Target, apolipoprotein D from Daphnia: MSLNYSLRWVFLLVAVGLFRRTKSQIFTIGSCPNPSVVSDFEVDQYLGKWYYNRNYFSIFKTGLDCTTVEYTMNEDEITIKIEGFLINNKKKKTTFGKARVVTSGKLTVTFIPNALTQGAENYWILDTDYTSYAVVWNCFPHGVMYSSTAWILTRERNPSSATIDLALAAFEKNDIDQTKLKLVNQQDCE

Starting binder, an 84-residue minibinder: SQVMMMMQQVAMMQMAGGDDPATQKKFKKMGKKVKKKVKKVVKGDDDDKYDVNSALKEIDEMDDPFNALMLQLLLLSKVLKHNQ

Backbone model:
């Protein structure tokens, strides 16, 4: 272990890092990046139930506890069922959608339209082992800027720390800011 | 659309002003106006209104006025499109 880092270096790195991280943004000047997606995506292994573990803020899924998603195959389309409890009144909320595989690791999703969800959105799987975690990313251009979202899905409601470490490694590999992730409440969901 | 033009204007202000406190203060003032407009125009059933208000609450807790304003504008765009 190096003991020779100067107080100036430590202070400078901390100051720069803290300043940059307190300005986390969903909207960024520039064009959508092109992260690596999972190769040779196996749709059949991805189906079934997943729990939302962590996500960026999204106007489409705000205000939910105990959020889950289930993917089922119907012919050549994937059906999506998202469920959760509304934080403020504890009512169960269910949202339906469809997904299509565009190319390996890149899907599009469309939900039944409401005030917040209209049109098709990208669904890029950055990494998954199919049996414990998946890392999903989305990017939408807005002219000179873009917005992006990311989330971690897990097969278990309360996954091991080792599972989460694998998912977070996918963020680091793709230079996607994990400090924007908020933990989804998965306590007392029965 | 007017919302898309406003989003572009805000982006240009961010590019010119960066994290300058005066520019960020302007974004905060604009955000209050956009939030008020969202609440005024939201239609639909109780679930739609709940979803919009929940999103606005979470945006209010953000410490980045640029990002909060852009999300409020995105939300306004979605609500107006849904009303059509």
């Amino acid at each position: 272990m190096s003991l020779n880092y100067s107080l100036r270096w430590v202070f400078l790195l901390v100051a720069v890092g803290l300043f940059r991280r307190t300005k986390s943004q969903i909207f960024t000047i520039g064009s959508c990046p092109n992260p690596s997606v999972v190769s040779d995506f196996e749709v059949d292994q991805y189906l079934g139930k997943w729990y939302y573990n962590r996500n960026y803020f999204s106007i489409f899924k705000t205000g939910l506890d105990c959020t889950t998603v289930e993917y089922t195959m119907n012919e050549d389309e994937i059906t999506i069922k998202i469920e959760g409890f509304l934080i403020n009144n504890k009512k169960k909320k269910t949202t339906f959608g469809k997904a299509r595989v565009v190319t390996s690791g890149k899907l599009t999703v469309t939900f039944i339209p409401n005030a917040l969800t209209q049109g098709a959105e990208n669904y890029w799987i950055l990494d998954t082992d199919y049996t414990s975690y998946a890392v999903v990313w989305n990017c939408f251009p807005h002219g000179v800027m873009y917005s992006s979202t990311a989330w971690i899905l897990t097969r278990e409601r309360n996954p091991s720390s080792a599972t989460i470490d694998l998912a977070l490694a996918a963020f680091e590999k793709n230079d996607i800011d994990q400090t924007k992730l908020k933990l989804v409440n998965q306590q007392d969901c029965e | 659309s007017q919302v898309m033009m406003m989003m572009q204007q805000v982006a240009m202000m961010q590019m010119a002003g960066g994290d300058d406190p005066a520019t960020q203060k302007k974004f905060k003032k604009m955000g209050k106006k956009v939030k008020k407009k969202v609440k005024k125009v939201v239609k639909g059933d109780d679930d739609d209104k709940y979803d919009v208000n929940s999103a606005l609450k979470e945006i209010d807790e953000m410490d980045d006025p640029f990002n909060a304003l852009m999300l409020q504008l995105l939300l306004l765009s979605k609500v107006l499109k849904h009303n059509q």

The site centres on a hydrophobic patch formed by target I26, F27, F57, I59 and F60. Binder helix 4 lies across it and reaches the loop around target N114, helix 3 extends toward L86 and K93, and helix 1 meets I29 and M145. All structures and binding changes described here are computed predictions, not measurements.

## Candidate 1: M6Q and D19E

In predicted binding, M6Q with D19E is neither a gain nor a loss relative to the starting binder. Binder positions 6, in helix 1, and 19, in a loop, make no lasting target contact before or after, which probably explains their tolerance. The starting binder remains the parent sequence.

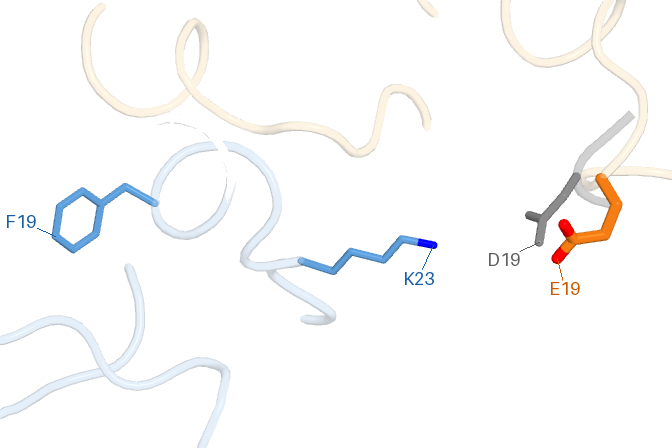
Binder D19E near target F19 and K23, with the old side chain gray, the new one orange and target residues blue. Throughout, dashed lines are the polar contacts of just the one model drawn; a bond that most other predictions lack is treated as absent in the text.

## Candidate 2: Y50F and D63Q

Y50F and D63Q on the target: a probable wash in the model, and neither is kept. Without its hydroxyl, binder residue 50 in helix 3 still rests on target L86 but loses its hydrogen bonds to N88, which therefore appear dispensable. Loop residue 63 gives up only a faint contact with target T22.

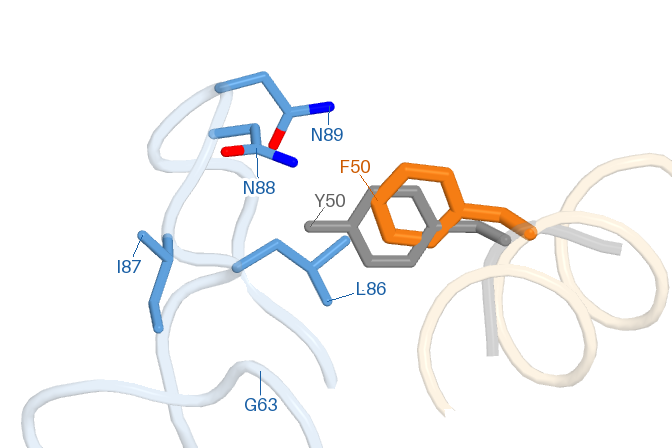
Y50F beside target L86, I87 and N88.

## Candidate 3: I59L and L74F

At first pass, I59L with L74F seems neutral for predicted binding, so the parent sequence stands. Binder residue 59 meets target F57 as either isomer. In helix 4, F74 keeps target F27 and trades target I59 for F60, suggesting that the patch accepts more than one hydrophobic shape.

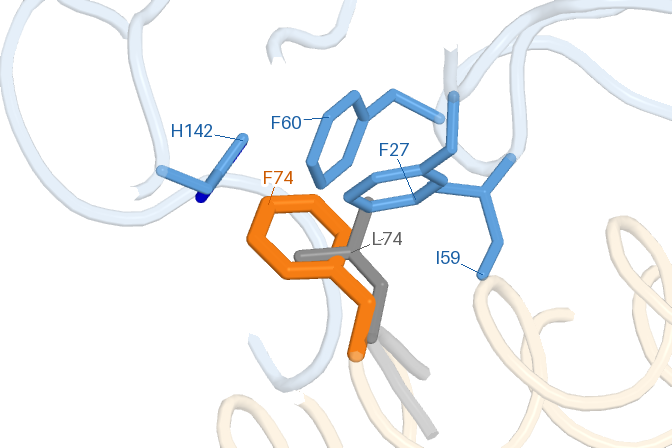
L74F among target F27, I59, F60 and H142.

## Candidate 4: Q8N and Q72Y

Q8N with Q72Y is a predicted improvement in binding and becomes the parent sequence. In helix 1, N8 newly grazes target H142, G143 and V144, while position 72 in helix 4 stays out of contact. Elsewhere, binder D51 gains a hydrogen bond to target T62, and binder I59 moves from target F57 to target I59. The substituted residues' own contacts do little to explain the gain.

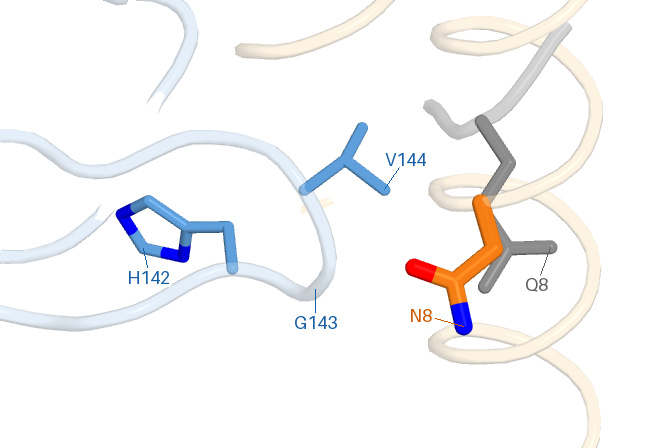
Q8N near target H142, G143 and V144.

## Candidate 5: D47R and V52L

D47R and V52L, both in helix 3, are a probable impairment in the model and are dropped. Binder D47 forms a salt bridge with target K91, whereas R47 makes no lasting contact, plausibly because like charges repel. L52, like the valine, only brushes target L116. Binder D48 also loses its hydrogen bond to the target A115 backbone.

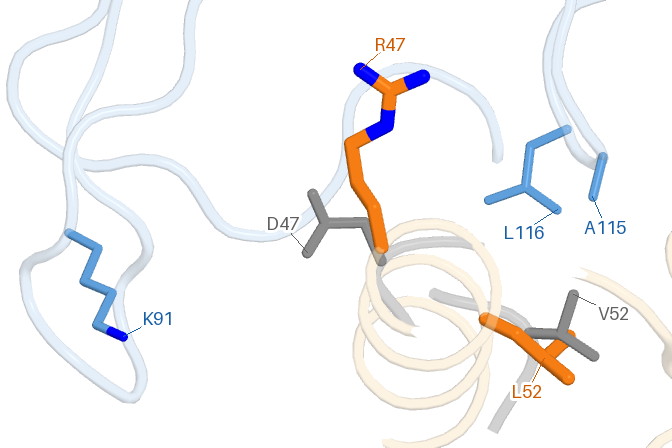
D47R and V52L with target K91, A115 and L116.

## Candidate 6: L71H and H82Y

L71H with H82Y seems to hurt predicted binding and is set aside. Binder L71 lies against target I26, F27, I59 and F60; histidine keeps I26 and F27 but exchanges the others for F57. The pose shifts, and Y82 loses the histidine's contacts with target N114 and A115. A polar ring may suit the hydrophobic patch poorly, though either substitution could be responsible.

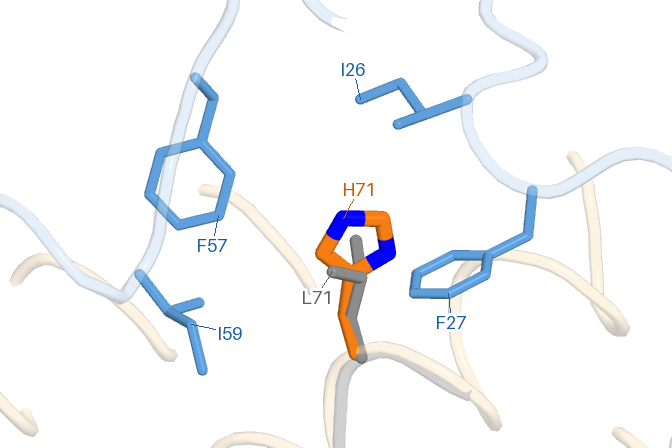
L71H by target I26, F27, F57 and I59, with the old binder laid onto the new pose.

## Candidate 7: M7Y and M70N

For modelled binding, M7Y with M70N is a step forward, and both join the parent sequence. In helix 1, binder M7 reaches only target H142, whereas Y7 spans F27, H142 and M145. Position 70 in helix 4 touches target F27 as either residue. The broad aromatic ring is a plausible source of the gain, but its effect is not isolated.

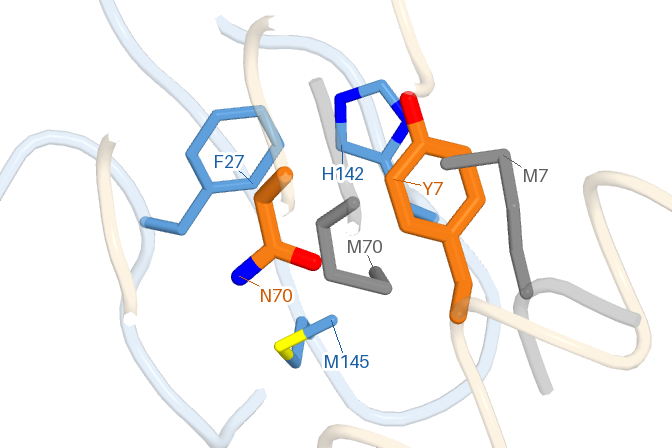
M7Y and M70N against target F27, H142 and M145.

## Candidate 8: G17A and S77K

G17A and S77K on the target: probably no change in predicted binding, and neither is retained. Binder loop position 17 and helix 4 position 77 stay clear of the target, so the added methyl group and charge have no evident partner.

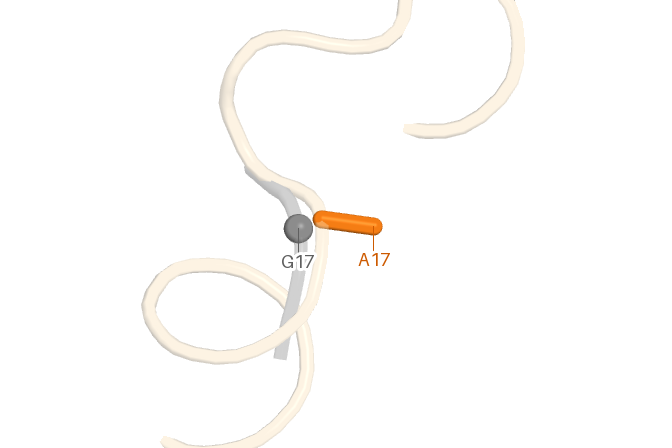
G17A, with no target residue close enough to be drawn.

## Candidate 9: G17A and S54A

G17A with S54A looks neutral for computed binding, leaving the parent sequence unchanged. A17 again makes no contact. In helix 3, alanine removes the hydrogen bond from binder S54 to target T62. Such a bond may be worth little when water can take its place.

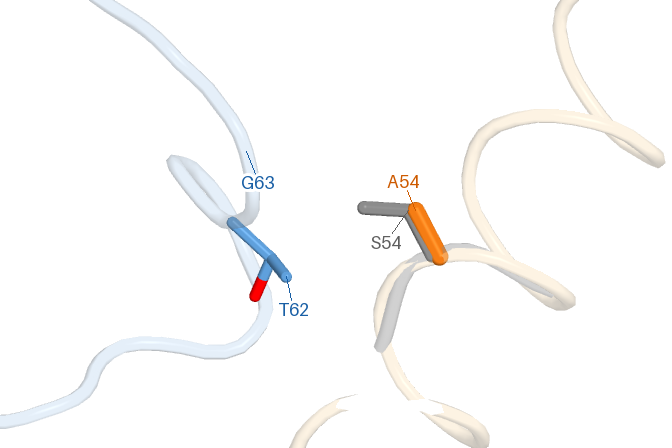
S54A beside target T62 and G63.

## Candidate 10: N67Q and H82Y

In predicted binding, N67Q with H82Y improves on the parent sequence and replaces it. The longer amide at binder position 67 keeps hydrogen bonds to the backbone of target I26 and F27, loses that to S24, and now leans on F27. At the end of helix 4, Y82 trades a hydrogen bond to the target N114 backbone for broader contact with P113, N114, A115 and Q118. The same tyrosine makes no contact in candidate 6, so its fit seems to depend on the pose.

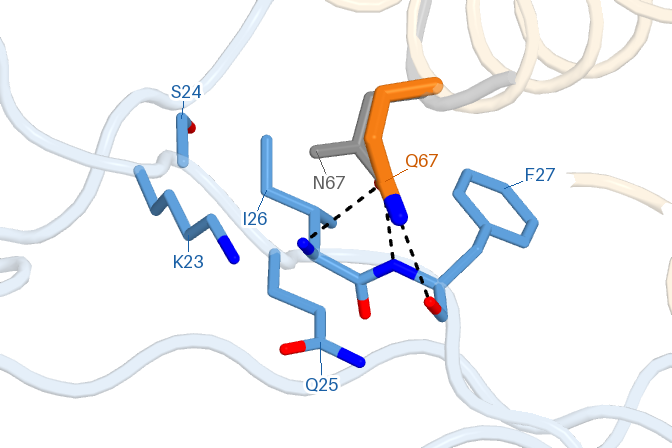
N67Q alongside target S24, Q25, I26 and F27.

## Candidate 11: F66L and K78V

F66L and K78V, both in helix 4, are a likely setback for modelled binding and are not kept. L66 loses the phenylalanine's contact with target M145. V78 still meets target F60 and L116 but lacks the lysine's salt bridge to E121 and the backbone hydrogen bond to Q118. Lysine probably suits this spot by offering both a hydrocarbon stem and a charged tip.

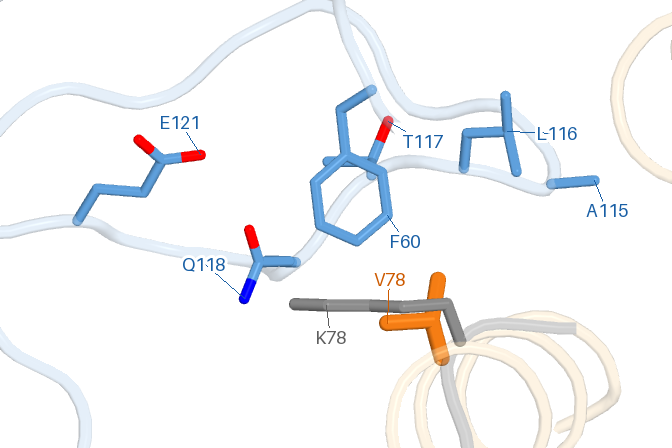
K78V among target F60, L116, Q118 and E121.

## Candidate 12: Q67E and L74K

Q67E with L74K seems to hurt predicted binding severely and is discarded. The model cannot place this binder with confidence, so its contacts are unknown. In the parent sequence, Q67 bonds to the target backbone and L74 lies against target F27 and I59. Glutamate cannot donate hydrogen bonds as the amide does, and lysine would bring charge into the hydrophobic patch; either could be costly.

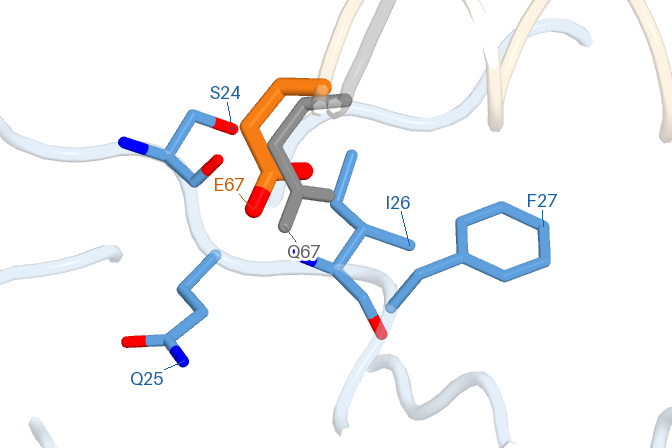
Q67E near target Q25, I26 and F27, with the variant laid onto the earlier design's pose.

## Candidate 13: E58T and Y82H

In expected binding, E58T with Y82H is a step backward, and the parent sequence stays. T58 in helix 3 retains the glutamate's contacts with target F57 and T62. H82 regains its hydrogen bond to the target N114 backbone but loses P113 and Q118. That smaller footprint may contribute, as may threonine's weaker preference for helices.

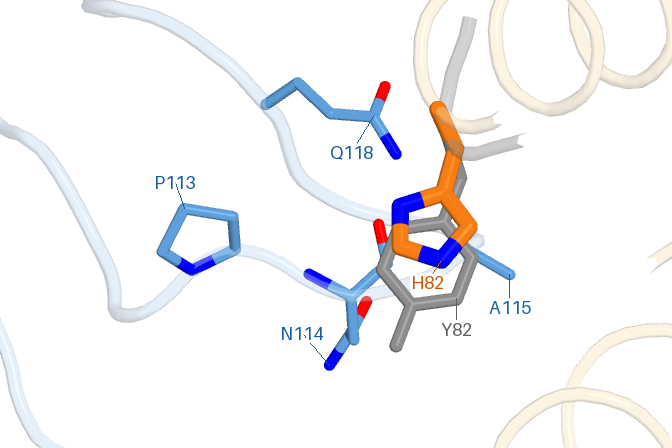
Y82H by target P113, N114, A115 and Q118.

## Candidate 14: L71W and L74E

L71W and L74E on the target: a probable impairment by prediction, so both are dropped. W71 keeps target I26, F27 and F57 and adds I59, but E74 only skims F27 and I59, which leucine covers. A carboxylate's poor match to this nonpolar surface is a likely cause, although the tryptophan's bulk could also matter.

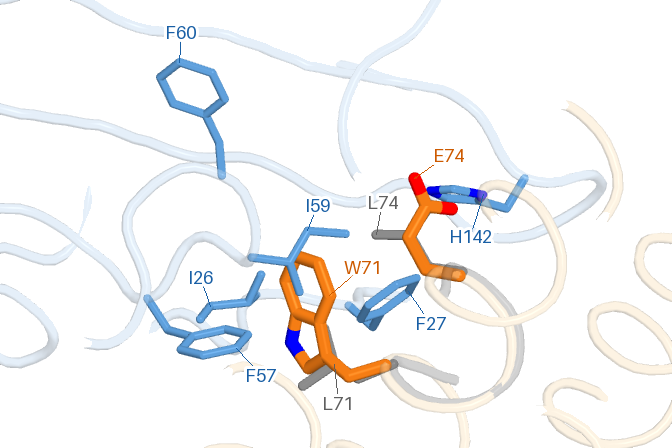
L71W and L74E over target I26, F27, F57 and I59.

## Candidate 15: N70M and Y82F

N70M with Y82F appears to weaken predicted binding and is not carried forward. M70 meets target F27 and M145 just as asparagine does, but binder Y7 loses both, hinting that the longer side chain competes with it. F82 keeps target N114 and A115 while losing P113 and Q118.

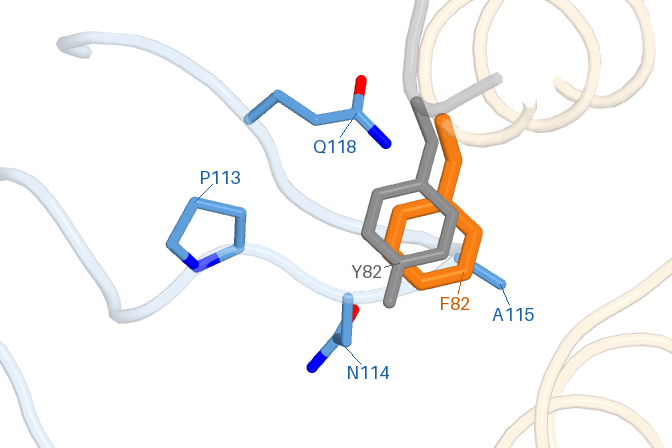
Y82F near target P113, N114, A115 and Q118.

## Candidate 16: N8Q and Y82Q

N8Q with Y82Q neither raises nor lowers modelled binding, and the parent sequence is retained. Q8 only brushes target V144, and Q82 keeps N114 and A115 without P113 or Q118. The tyrosine's wider reach thus seems inessential, and losing it cannot by itself explain candidates 13 and 15.

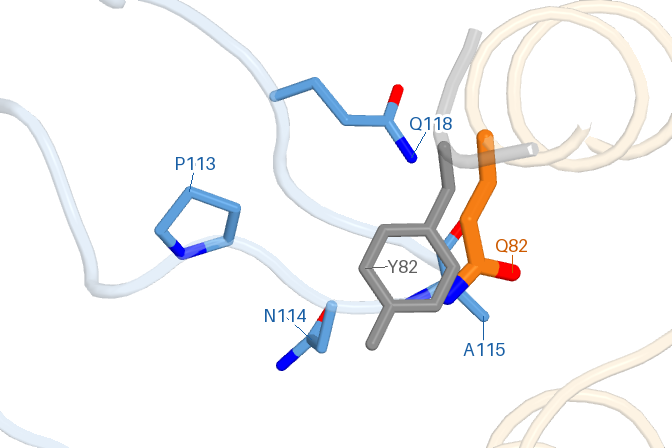
Y82Q facing target P113, N114, A115 and Q118.

## Candidate 17: D48E and F66H

D48E and F66H on the target: a large predicted impairment, and neither is kept. In helix 3, the longer E48 loses the aspartate's hydrogen bond to the target A115 backbone, while the more polar H66 scarcely reaches target M145. Side-chain length and hydrophobicity may both matter, though these modest contact changes do not fully explain so large a drop.

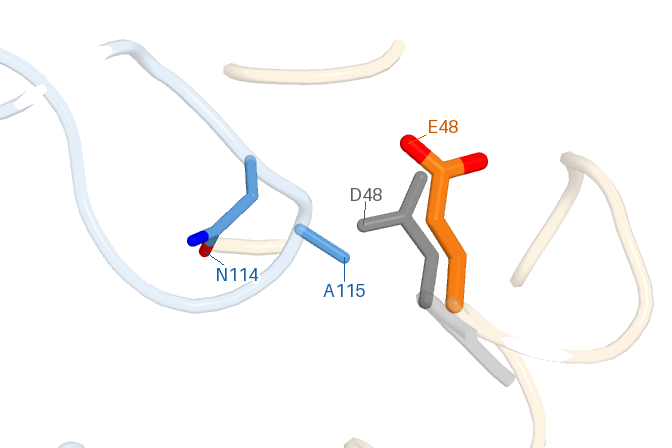
D48E beside target N114 and A115.

## The resulting design

The best design is candidate 10, which carries M7Y, Q8N, N67Q, M70N, Q72Y and H82Y. It has a confidently modelled interface and is predicted to bind far better than the starting binder.

Final sequence: SQVMMMYNQVAMMQMAGGDDPATQKKFKKMGKKVKKKVKKVVKGDDDDKYDVNSALKEIDEMDDPFQALNLYLLLLSKVLKYNQ

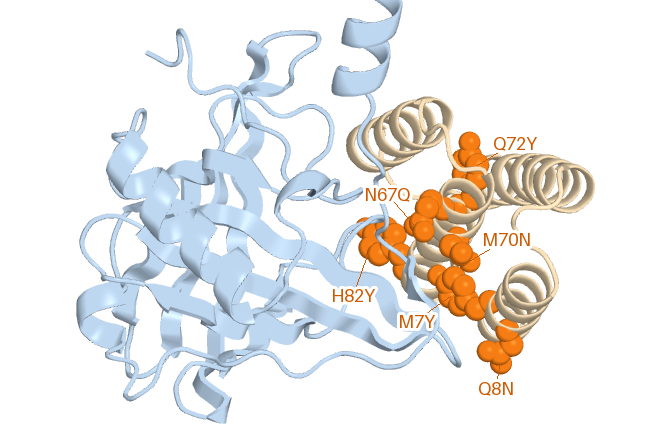
The final complex, with the target pale blue, the binder pale orange and side chains that differ from the start as orange spheres.

Because the substitutions come in pairs, preferences at single positions are inferences. The predictions favor hydrophobic residues at binder positions 71 and 74, over the patch around target F27: leucine suits both, and phenylalanine is tolerated at 74. They also favor a neutral amide at 67 for the target I26 and F27 backbone, tyrosine at 7 paired with asparagine at 70, and phenylalanine at 66 against target M145.

Around this core, the predictions favor binder D47 near target K91, D48 at the A115 backbone and K78 near E121. Position 82 accepts tyrosine or glutamine against target N114 and A115, and the hydroxyls at binder positions 50 and 54 appear optional. The changes to avoid are charge at 67 or 74, histidine at 66 or 71, a longer acid at 48, and removal of the salt bridges at 47 and 78.